A leucine in the last helix of the target, a Nudix hydrolase domain-containing protein from Bacillota, lies amid a largely hydrophobic site. A 63-residue minibinder covers this site, and its variants are ranked here. All structures and changes in binding come from prediction, not measurement.

Target sequence: MKCRIFPLNTLEKYKFVVILSVYKEKIMLSRHKQRTTWETQGGHIENGETPKEAAERELYEESGAVKYQIKPAFDYWAGEGEDGANGMVFVARIEEIGTLPESEMKEVSFFEHLPENLTYPDITPVLFQKALVSSLI

Starting binder: SEARREFVRQLVKAAEKEDEAFFKDPNFTPDQKEIVSKFAFFVRVFGIKSWKELAEFAKEALQ

In silico complex, binder last:
């Protein structure tokens, strides 16, 4: 699995959104019902959605977050070999979390550091590093 | 902003010198304190444990 980072709005035909979420200075990650690994909120952009609309939908569906500040940050490509797709990364500061709605995610948890058991260990750390490094300037 | 970039350069030099006092300076401006706080969050997220590693991460922000 490879990941490449691009400046925001560099790519076209976005298939995915990813939300890098922080709540009370901890990383908010979600766990799929059928997995023991942790991942960022995100998913496919549906027909008729903007990337931001998809990001807000996925954030709610996968975490229950109801109040937050969210903005687009950068583009990425992820894939294996020649098979891959374009996505847009958002960063979100979560202010209030409601009940986790019925979805593919079983639970949400909060981490002071990235856990070892990530669903996408070759992607998630790269996205967080880019987001955090960029925030210093 | 050039002011932020210059402060990050100071952060890099402080890390290379292992200057703990720099990171706890009470006289930093609010903007400088924010940068230090974001840097501390970065350190926690990635479990950075050495001064060399710390300096390398700070340098990346200048690129």
């Amino acid at each position: 699995m490879k990941c490449r980072i691009f400046p925001l709005n560099t790519l076209e035909k976005y298939k995915f959104v990813v939300i890098l979420s922080v709540y009370k200075e901890k990383i908010m990650l979600s766990r799929h019902k059928q997995r023991t690994t942790w991942e960022t909120q995100g998913g496919h952009i549906e027909n008729g959605e903007t990337p931001k609309e998809a990001a807000e939908r996925e954030l709610y569906e996968e975490s229950g977050a109801v109040k937050y500040q969210i903005k687009p940050a950068f583009d990425y490509w992820a894939g294996e070999g020649e098979d891959g797709a374009n996505g847009m990364v958002f960063v979100a500061r979560i202010e209030e979390i409601g009940t986790l709605p019925e979805s593919e995610m079983k639970e949400v948890s909060f981490f002071e550091h990235l856990p070892e058991n990530l669903t996408y260990p070759d992607i998630t750390p790269v996205l967080f590093q880019k987001a955090l490094v960029s925030s210093l300037i | 902003s050039e002011a932020r970039r210059e402060f990050v350069r100071q952060l890099v030099k402080a890390a290379e010198k292992e200057d703990e006092a720099f990171f706890k300076d009470p006289n930093f401006t609010p903007d400088q304190k924010e940068i230090v706080s974001k840097f501390a969050f970065f350190v926690r997220v990635f479990g950075i444990k050495s001064w060399k590693e710390l300096a390398e991460f700070a340098k990346e922000a200048l690129q």

That leucine is target Leu132. Each mutant is made from the working design, the best binder so far, and compared with it.

## Phe42

Problem: What does Phe42 to Ala do in the binder's third helix?

Solution: The mutant ranks better and becomes the working design. Phenylalanine touches target Leu132 and Val133, alanine only Leu132. A smaller side chain may let the helices settle together.

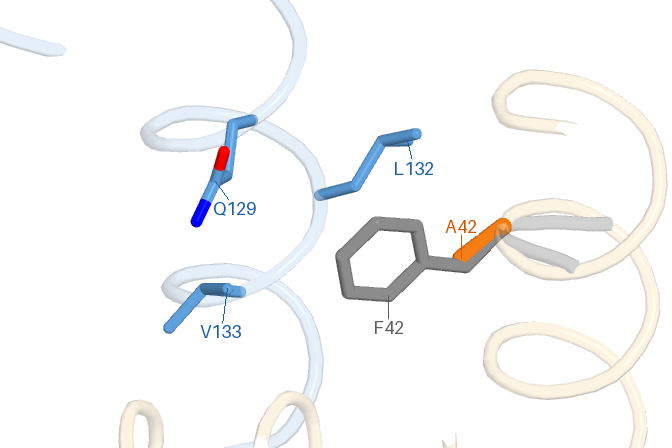
Phe42 (gray) to Ala (orange), with target Gln129, Leu132 and Val133 in blue. Dashes in these pictures mark polar contacts in a single prediction; the text counts only contacts that most of the models share.

## Arg4

Problem: How does Arg4 to Phe fare in the first helix?

Solution: It ranks far worse. Arginine lies against target Ile137 and hydrogen-bonds to the backbone of target Ser135. A phenyl ring cannot make such polar contacts, though the mutant has no reliable modelled position to confirm this explanation.

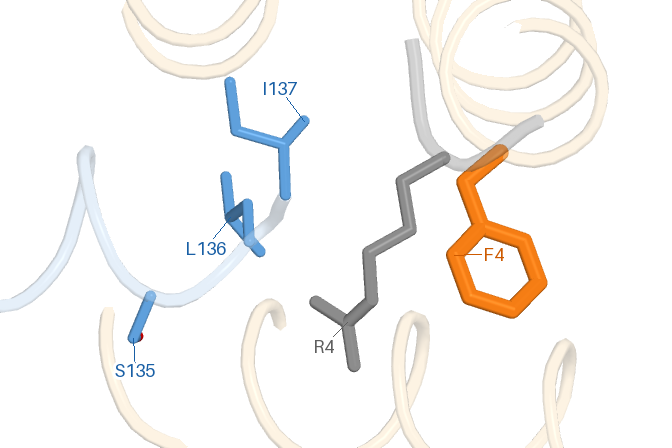
Arg4 to Phe, beside target Ser135, Leu136 and Ile137.

## Arg4 and Arg44

Problem: What about Arg4 to Tyr with Arg44 to Asn?

Solution: Computed binding goes down, and the binder's placement is uncertain. Both arginines make polar contacts, Arg44 through a salt bridge to target Glu25, so either loss could be responsible.

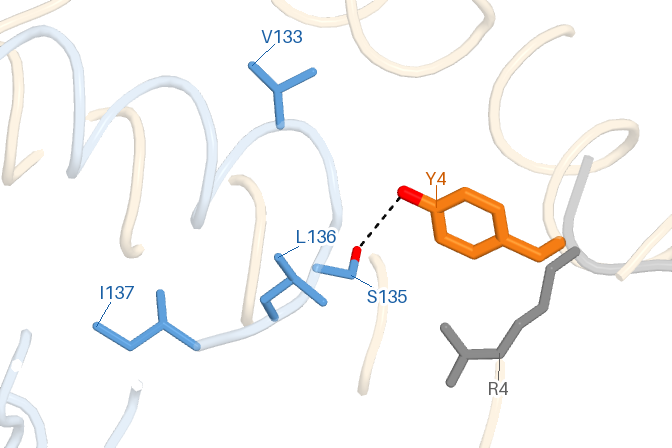
Arg4 to Tyr, near target Ser135, Leu136 and Ile137.

## Val45

Problem: What follows from Val45 to Tyr in the third helix?

Solution: The calculation strongly disfavors it and finds no dependable complex. Valine nestles among target Ile27, Leu114 and Leu132, its backbone hydrogen-bonded to that of Leu114. Tyrosine is probably too large for so close an approach.

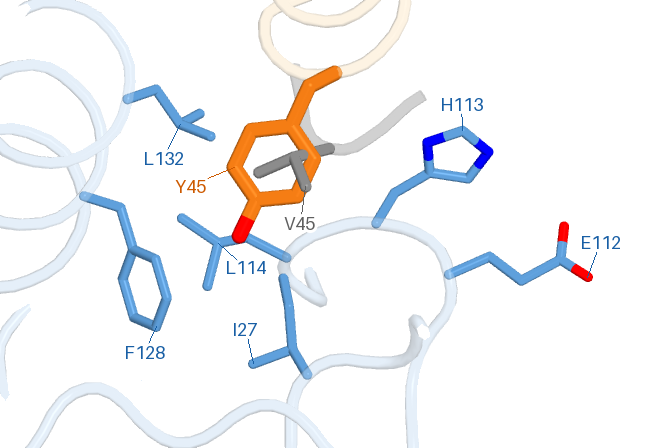
Val45 to Tyr, among target Ile27, Leu114 and Leu132.

## Phe41

Problem: How does Phe41 to Val, one turn earlier, compare?

Solution: The predicted effect is strongly negative. The ring spans target Val22, Glu25 and Leu132. Valine is also hydrophobic but presumably too short to cover them, and the mutant cannot be placed with confidence.

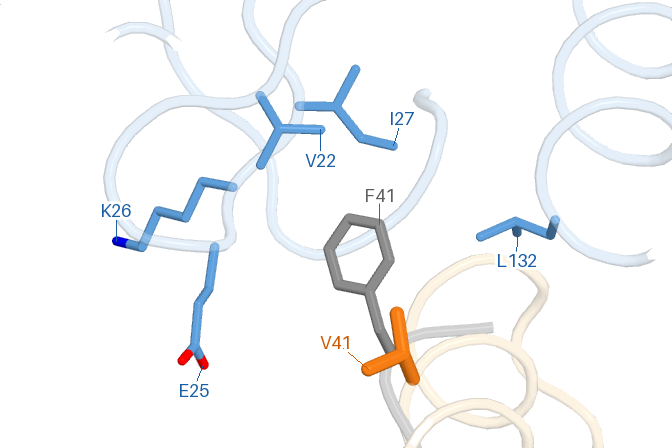
Phe41 to Val, facing target Val22, Glu25 and Leu132.

## Ala61

Problem: What does Ala61 to Tyr do in the fourth helix?

Solution: Computed binding falls sharply. The alanine methyl sits against target Val133, Leu136 and Ile137, likely leaving no room for a ring. No trustworthy arrangement emerges for the mutant.

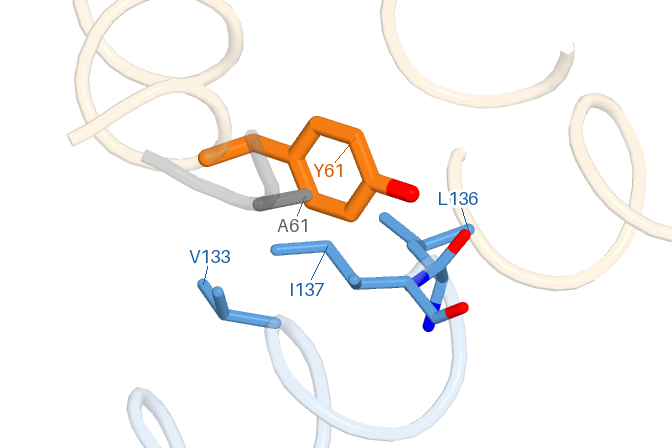
Ala61 to Tyr, with target Val133, Leu136 and Ile137.

## Glu60

Problem: Next door, what is the effect of Glu60 to Trp?

Solution: It is predicted to be harmful. Glutamate hydrogen-bonds to target Gln129 and touches target Val133; tryptophan rests on both without the bond. Binder Phe57 also loses target Leu132, and binder Ala61 loses target Ile137, suggesting that the bulk displaces its neighbors.

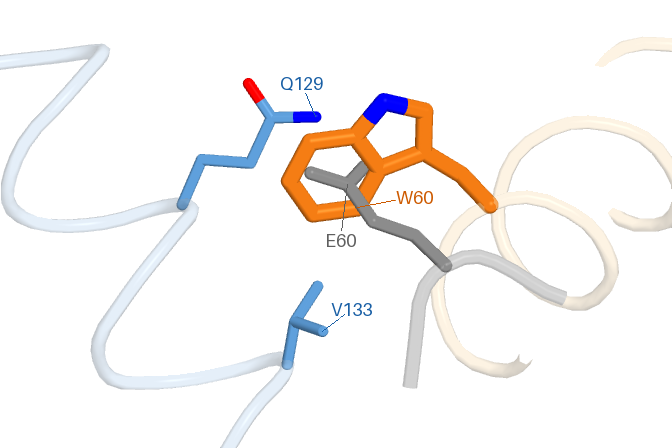
Glu60 to Trp, beside target Gln129 and Val133.

## Phe46

Problem: Where does Phe46 to Trp, in the third helix, rank?

Solution: It ranks worse. Phenylalanine contacts target Leu114, Phe128, Gln129 and Leu132, whereas tryptophan meets only target Pro125 and Gln129. Binder Arg4, Val45 and Glu60 lose contacts too, so the larger ring seems to fit this hollow poorly.

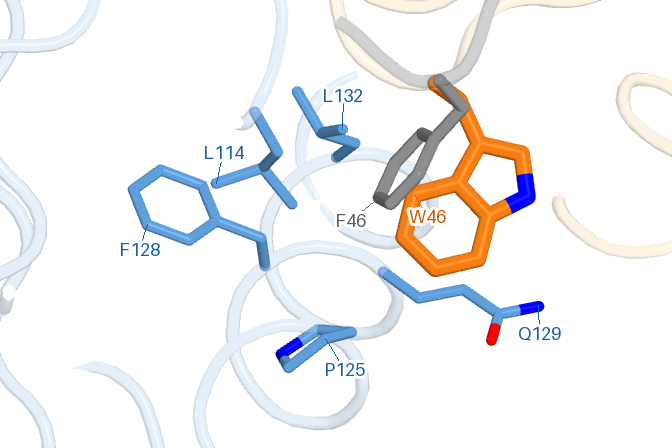
Phe46 to Trp, among target Leu114, Pro125, Phe128, Gln129 and Leu132.

## Phe39 and Phe41

Problem: What happens with Phe39 to Met plus Phe41 to Gln?

Solution: The pair is disfavored by the calculation. Methionine preserves the contact with target Leu136, but glutamine gives up target Val22 and Glu25, keeping only Leu132. Binder Lys38 also loses its hydrogen bond to target Ser135. Removing the Phe41 ring is the likelier cause, though neither replacement is isolated.

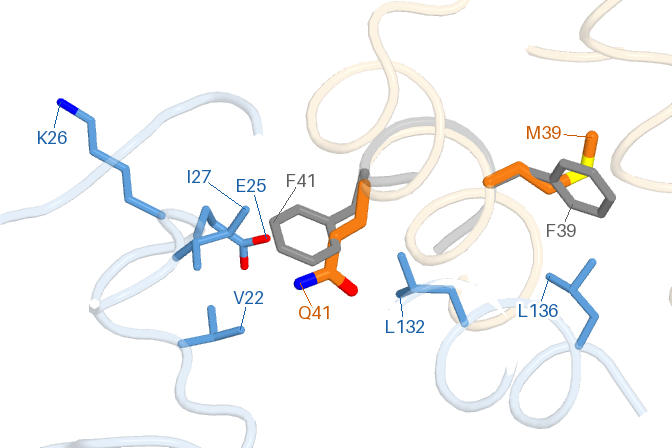
Phe39 to Met and Phe41 to Gln, with target Val22, Glu25, Leu132 and Leu136.

## Val45 and Glu60

Problem: How does Val45 to Tyr fare alongside Glu60 to Met?

Solution: This mutant ranks far worse and has no credible docking. Tyrosine in valine's snug position does similar damage alone, so little can be learned about methionine.

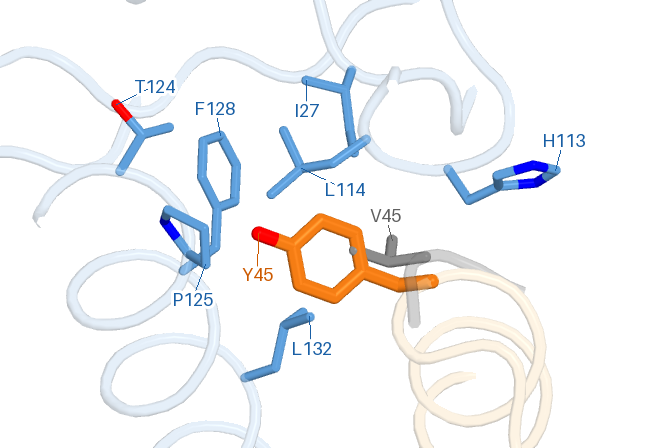
Val45 to Tyr, near target Ile27, Leu114, Phe128 and Leu132.

## Phe57 and Glu60

Problem: What do Phe57 to Ser and Glu60 to Ser do together?

Solution: Their predicted effect is negative. From the fourth helix, Phe57 covers target Leu132, Val133 and Leu136. Ser57 instead hydrogen-bonds to target Gln129, while Ser60 finds no lasting partner. The new bond probably cannot repay the lost hydrophobic cover, but both replacements may contribute.

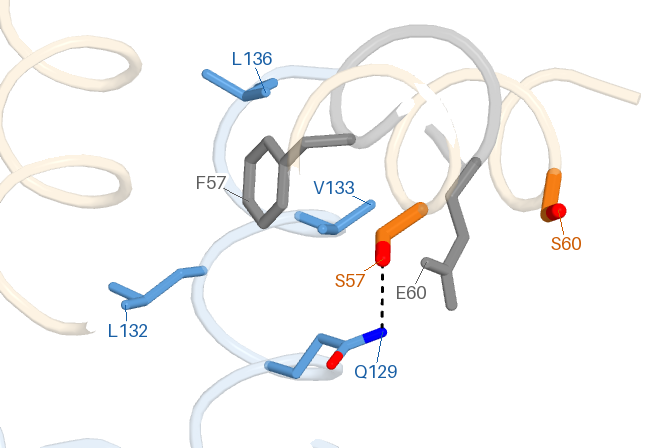
Phe57 to Ser and Glu60 to Ser, facing target Gln129, Leu132, Val133 and Leu136.

## Glu60 again

Problem: What is the effect of Glu60 to Leu?

Solution: Computed binding goes up, and Leu60 joins the working design. Leucine leans on target Gln129 and Val133 without glutamate's hydrogen bond. A medium-sized nonpolar side chain apparently gains more here than that bond supplies.

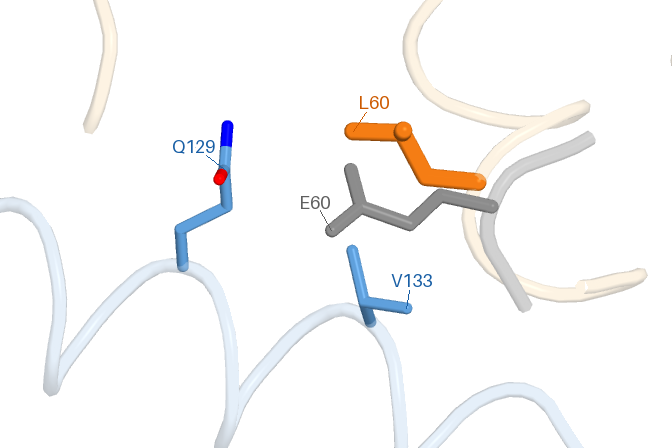
Glu60 to Leu, against target Gln129 and Val133.

## Arg44

Problem: How does Arg44 to His compare?

Solution: It is predicted to be very harmful. The binder's backbone hydrogen bond to target His113 survives, but the salt bridge to target Glu25 disappears. Shorter and mostly neutral, histidine probably cannot reach this acidic edge as arginine does.

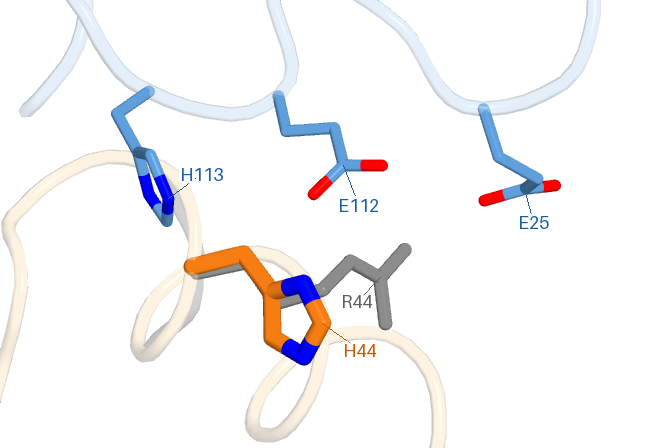
Arg44 to His, with target Glu25, Glu112 and His113.

## Phe39

Problem: What comes of Phe39 to Val?

Solution: The calculation favors it, and Val39 is carried forward. Both side chains touch target Leu136, so a ring appears unnecessary, but the contacts do not explain the gain.

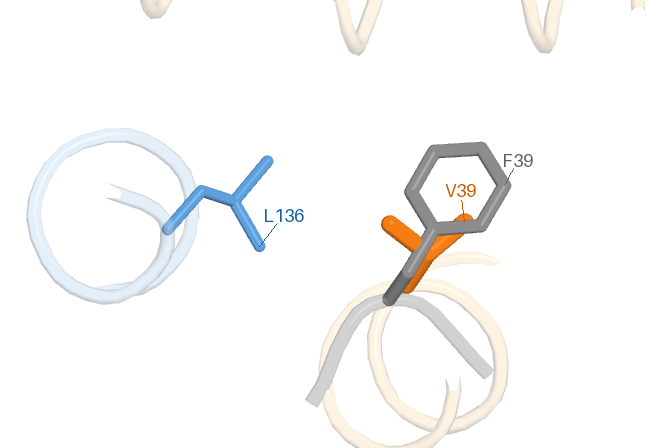
Phe39 to Val, beside target Leu136.

## Phe41 and Arg44

Problem: Where does Phe41 to Leu with Arg44 to His rank?

Solution: It ranks far worse. Leucine keeps target Leu132 but misses Val22 and Glu25, and histidine again lacks the salt bridge. Since His44 alone is strongly disfavored, leucine's share is unclear.

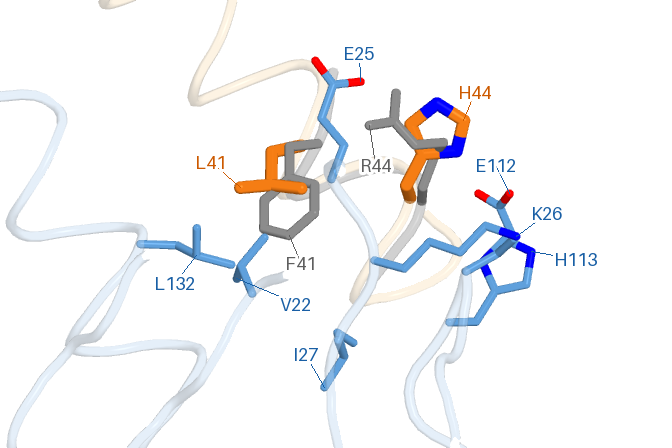
Phe41 to Leu and Arg44 to His, near target Val22, Glu25, His113 and Leu132.

## Leu60

Problem: What does Leu60 to Tyr do?

Solution: Computed binding goes down, so leucine stays. Tyrosine touches the same target residues, Gln129 and Val133, and contacts are even gained elsewhere. They leave the decline unexplained, although tryptophan's result also hints that large rings are unsuitable here.

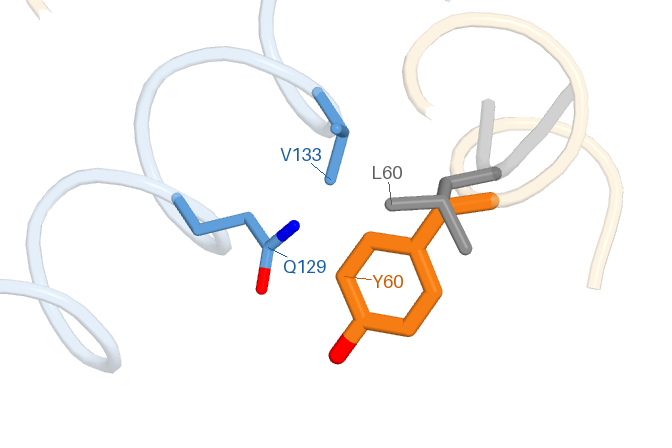
Leu60 to Tyr, with target Gln129 and Val133.

## Phe46 and Ala58

Problem: What happens with Phe46 to Leu plus Ala58 to Leu?

Solution: The pair is predicted to be helpful, and both are kept. Leu46 retains target Phe128, Gln129 and Leu132 but releases Leu114. Leu58 grazes target Leu136, where alanine has no consistent contact. Binder Arg44 trades its salt bridge for a hydrogen bond to the backbone of target Glu25, while binder Arg4 loses hydrogen bonds to the target backbone and Lys38 gains one. Neither replacement can be credited alone.

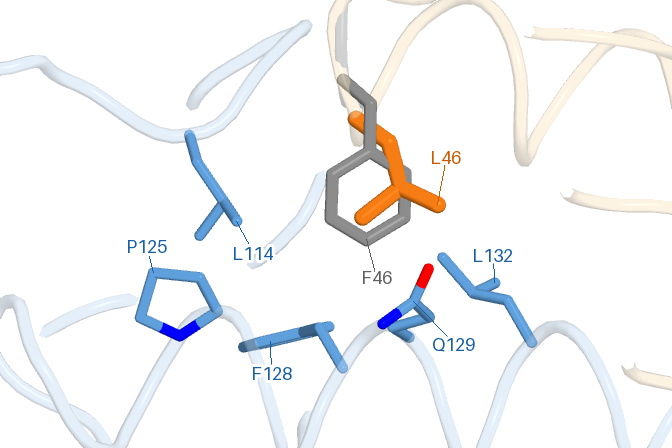
Phe46 to Leu, among target Leu114, Phe128, Gln129 and Leu132.

## What the target wants

The best design carries Phe39 to Val, Phe42 to Ala, Phe46 to Leu, Ala58 to Leu and Glu60 to Leu. It ranks far better than the start, with a confidently predicted interface.

Final binder: SEARREFVRQLVKAAEKEDEAFFKDPNFTPDQKEIVSKVAFAVRVLGIKSWKELAEFLKLALQ

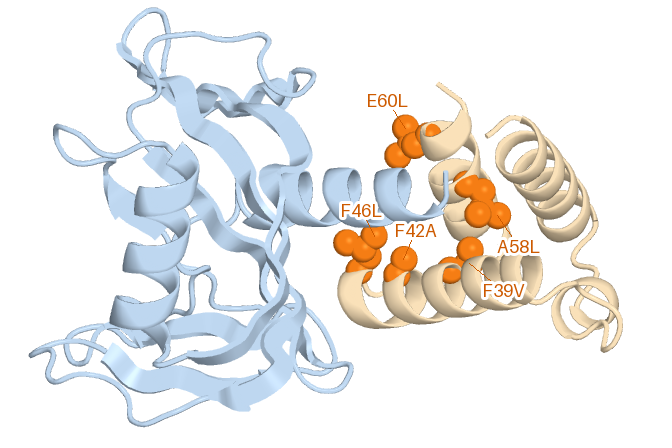
The final complex, with the target pale blue, the binder pale orange and side chains that differ from the start as orange spheres.

The predictions favor a hydrophobic face on the binder's third and fourth helices, fitted around target Leu132, Val133 and Leu136. On the binder, that means rings at Phe41 and probably Phe57, small side chains at Ala42, Val45 and Ala61, and aliphatic ones at Val39 and Leu60. Position 46 accommodates phenylalanine or, together with Leu58, leucine.

At the edges they favor arginine, with binder Arg4 at the target's C-terminus and Arg44 reaching target Glu25 and Glu112. They disfavor aromatic replacements at binder positions 4, 45, 60 and 61, tryptophan at 46, and shorter side chains at 41 or 44.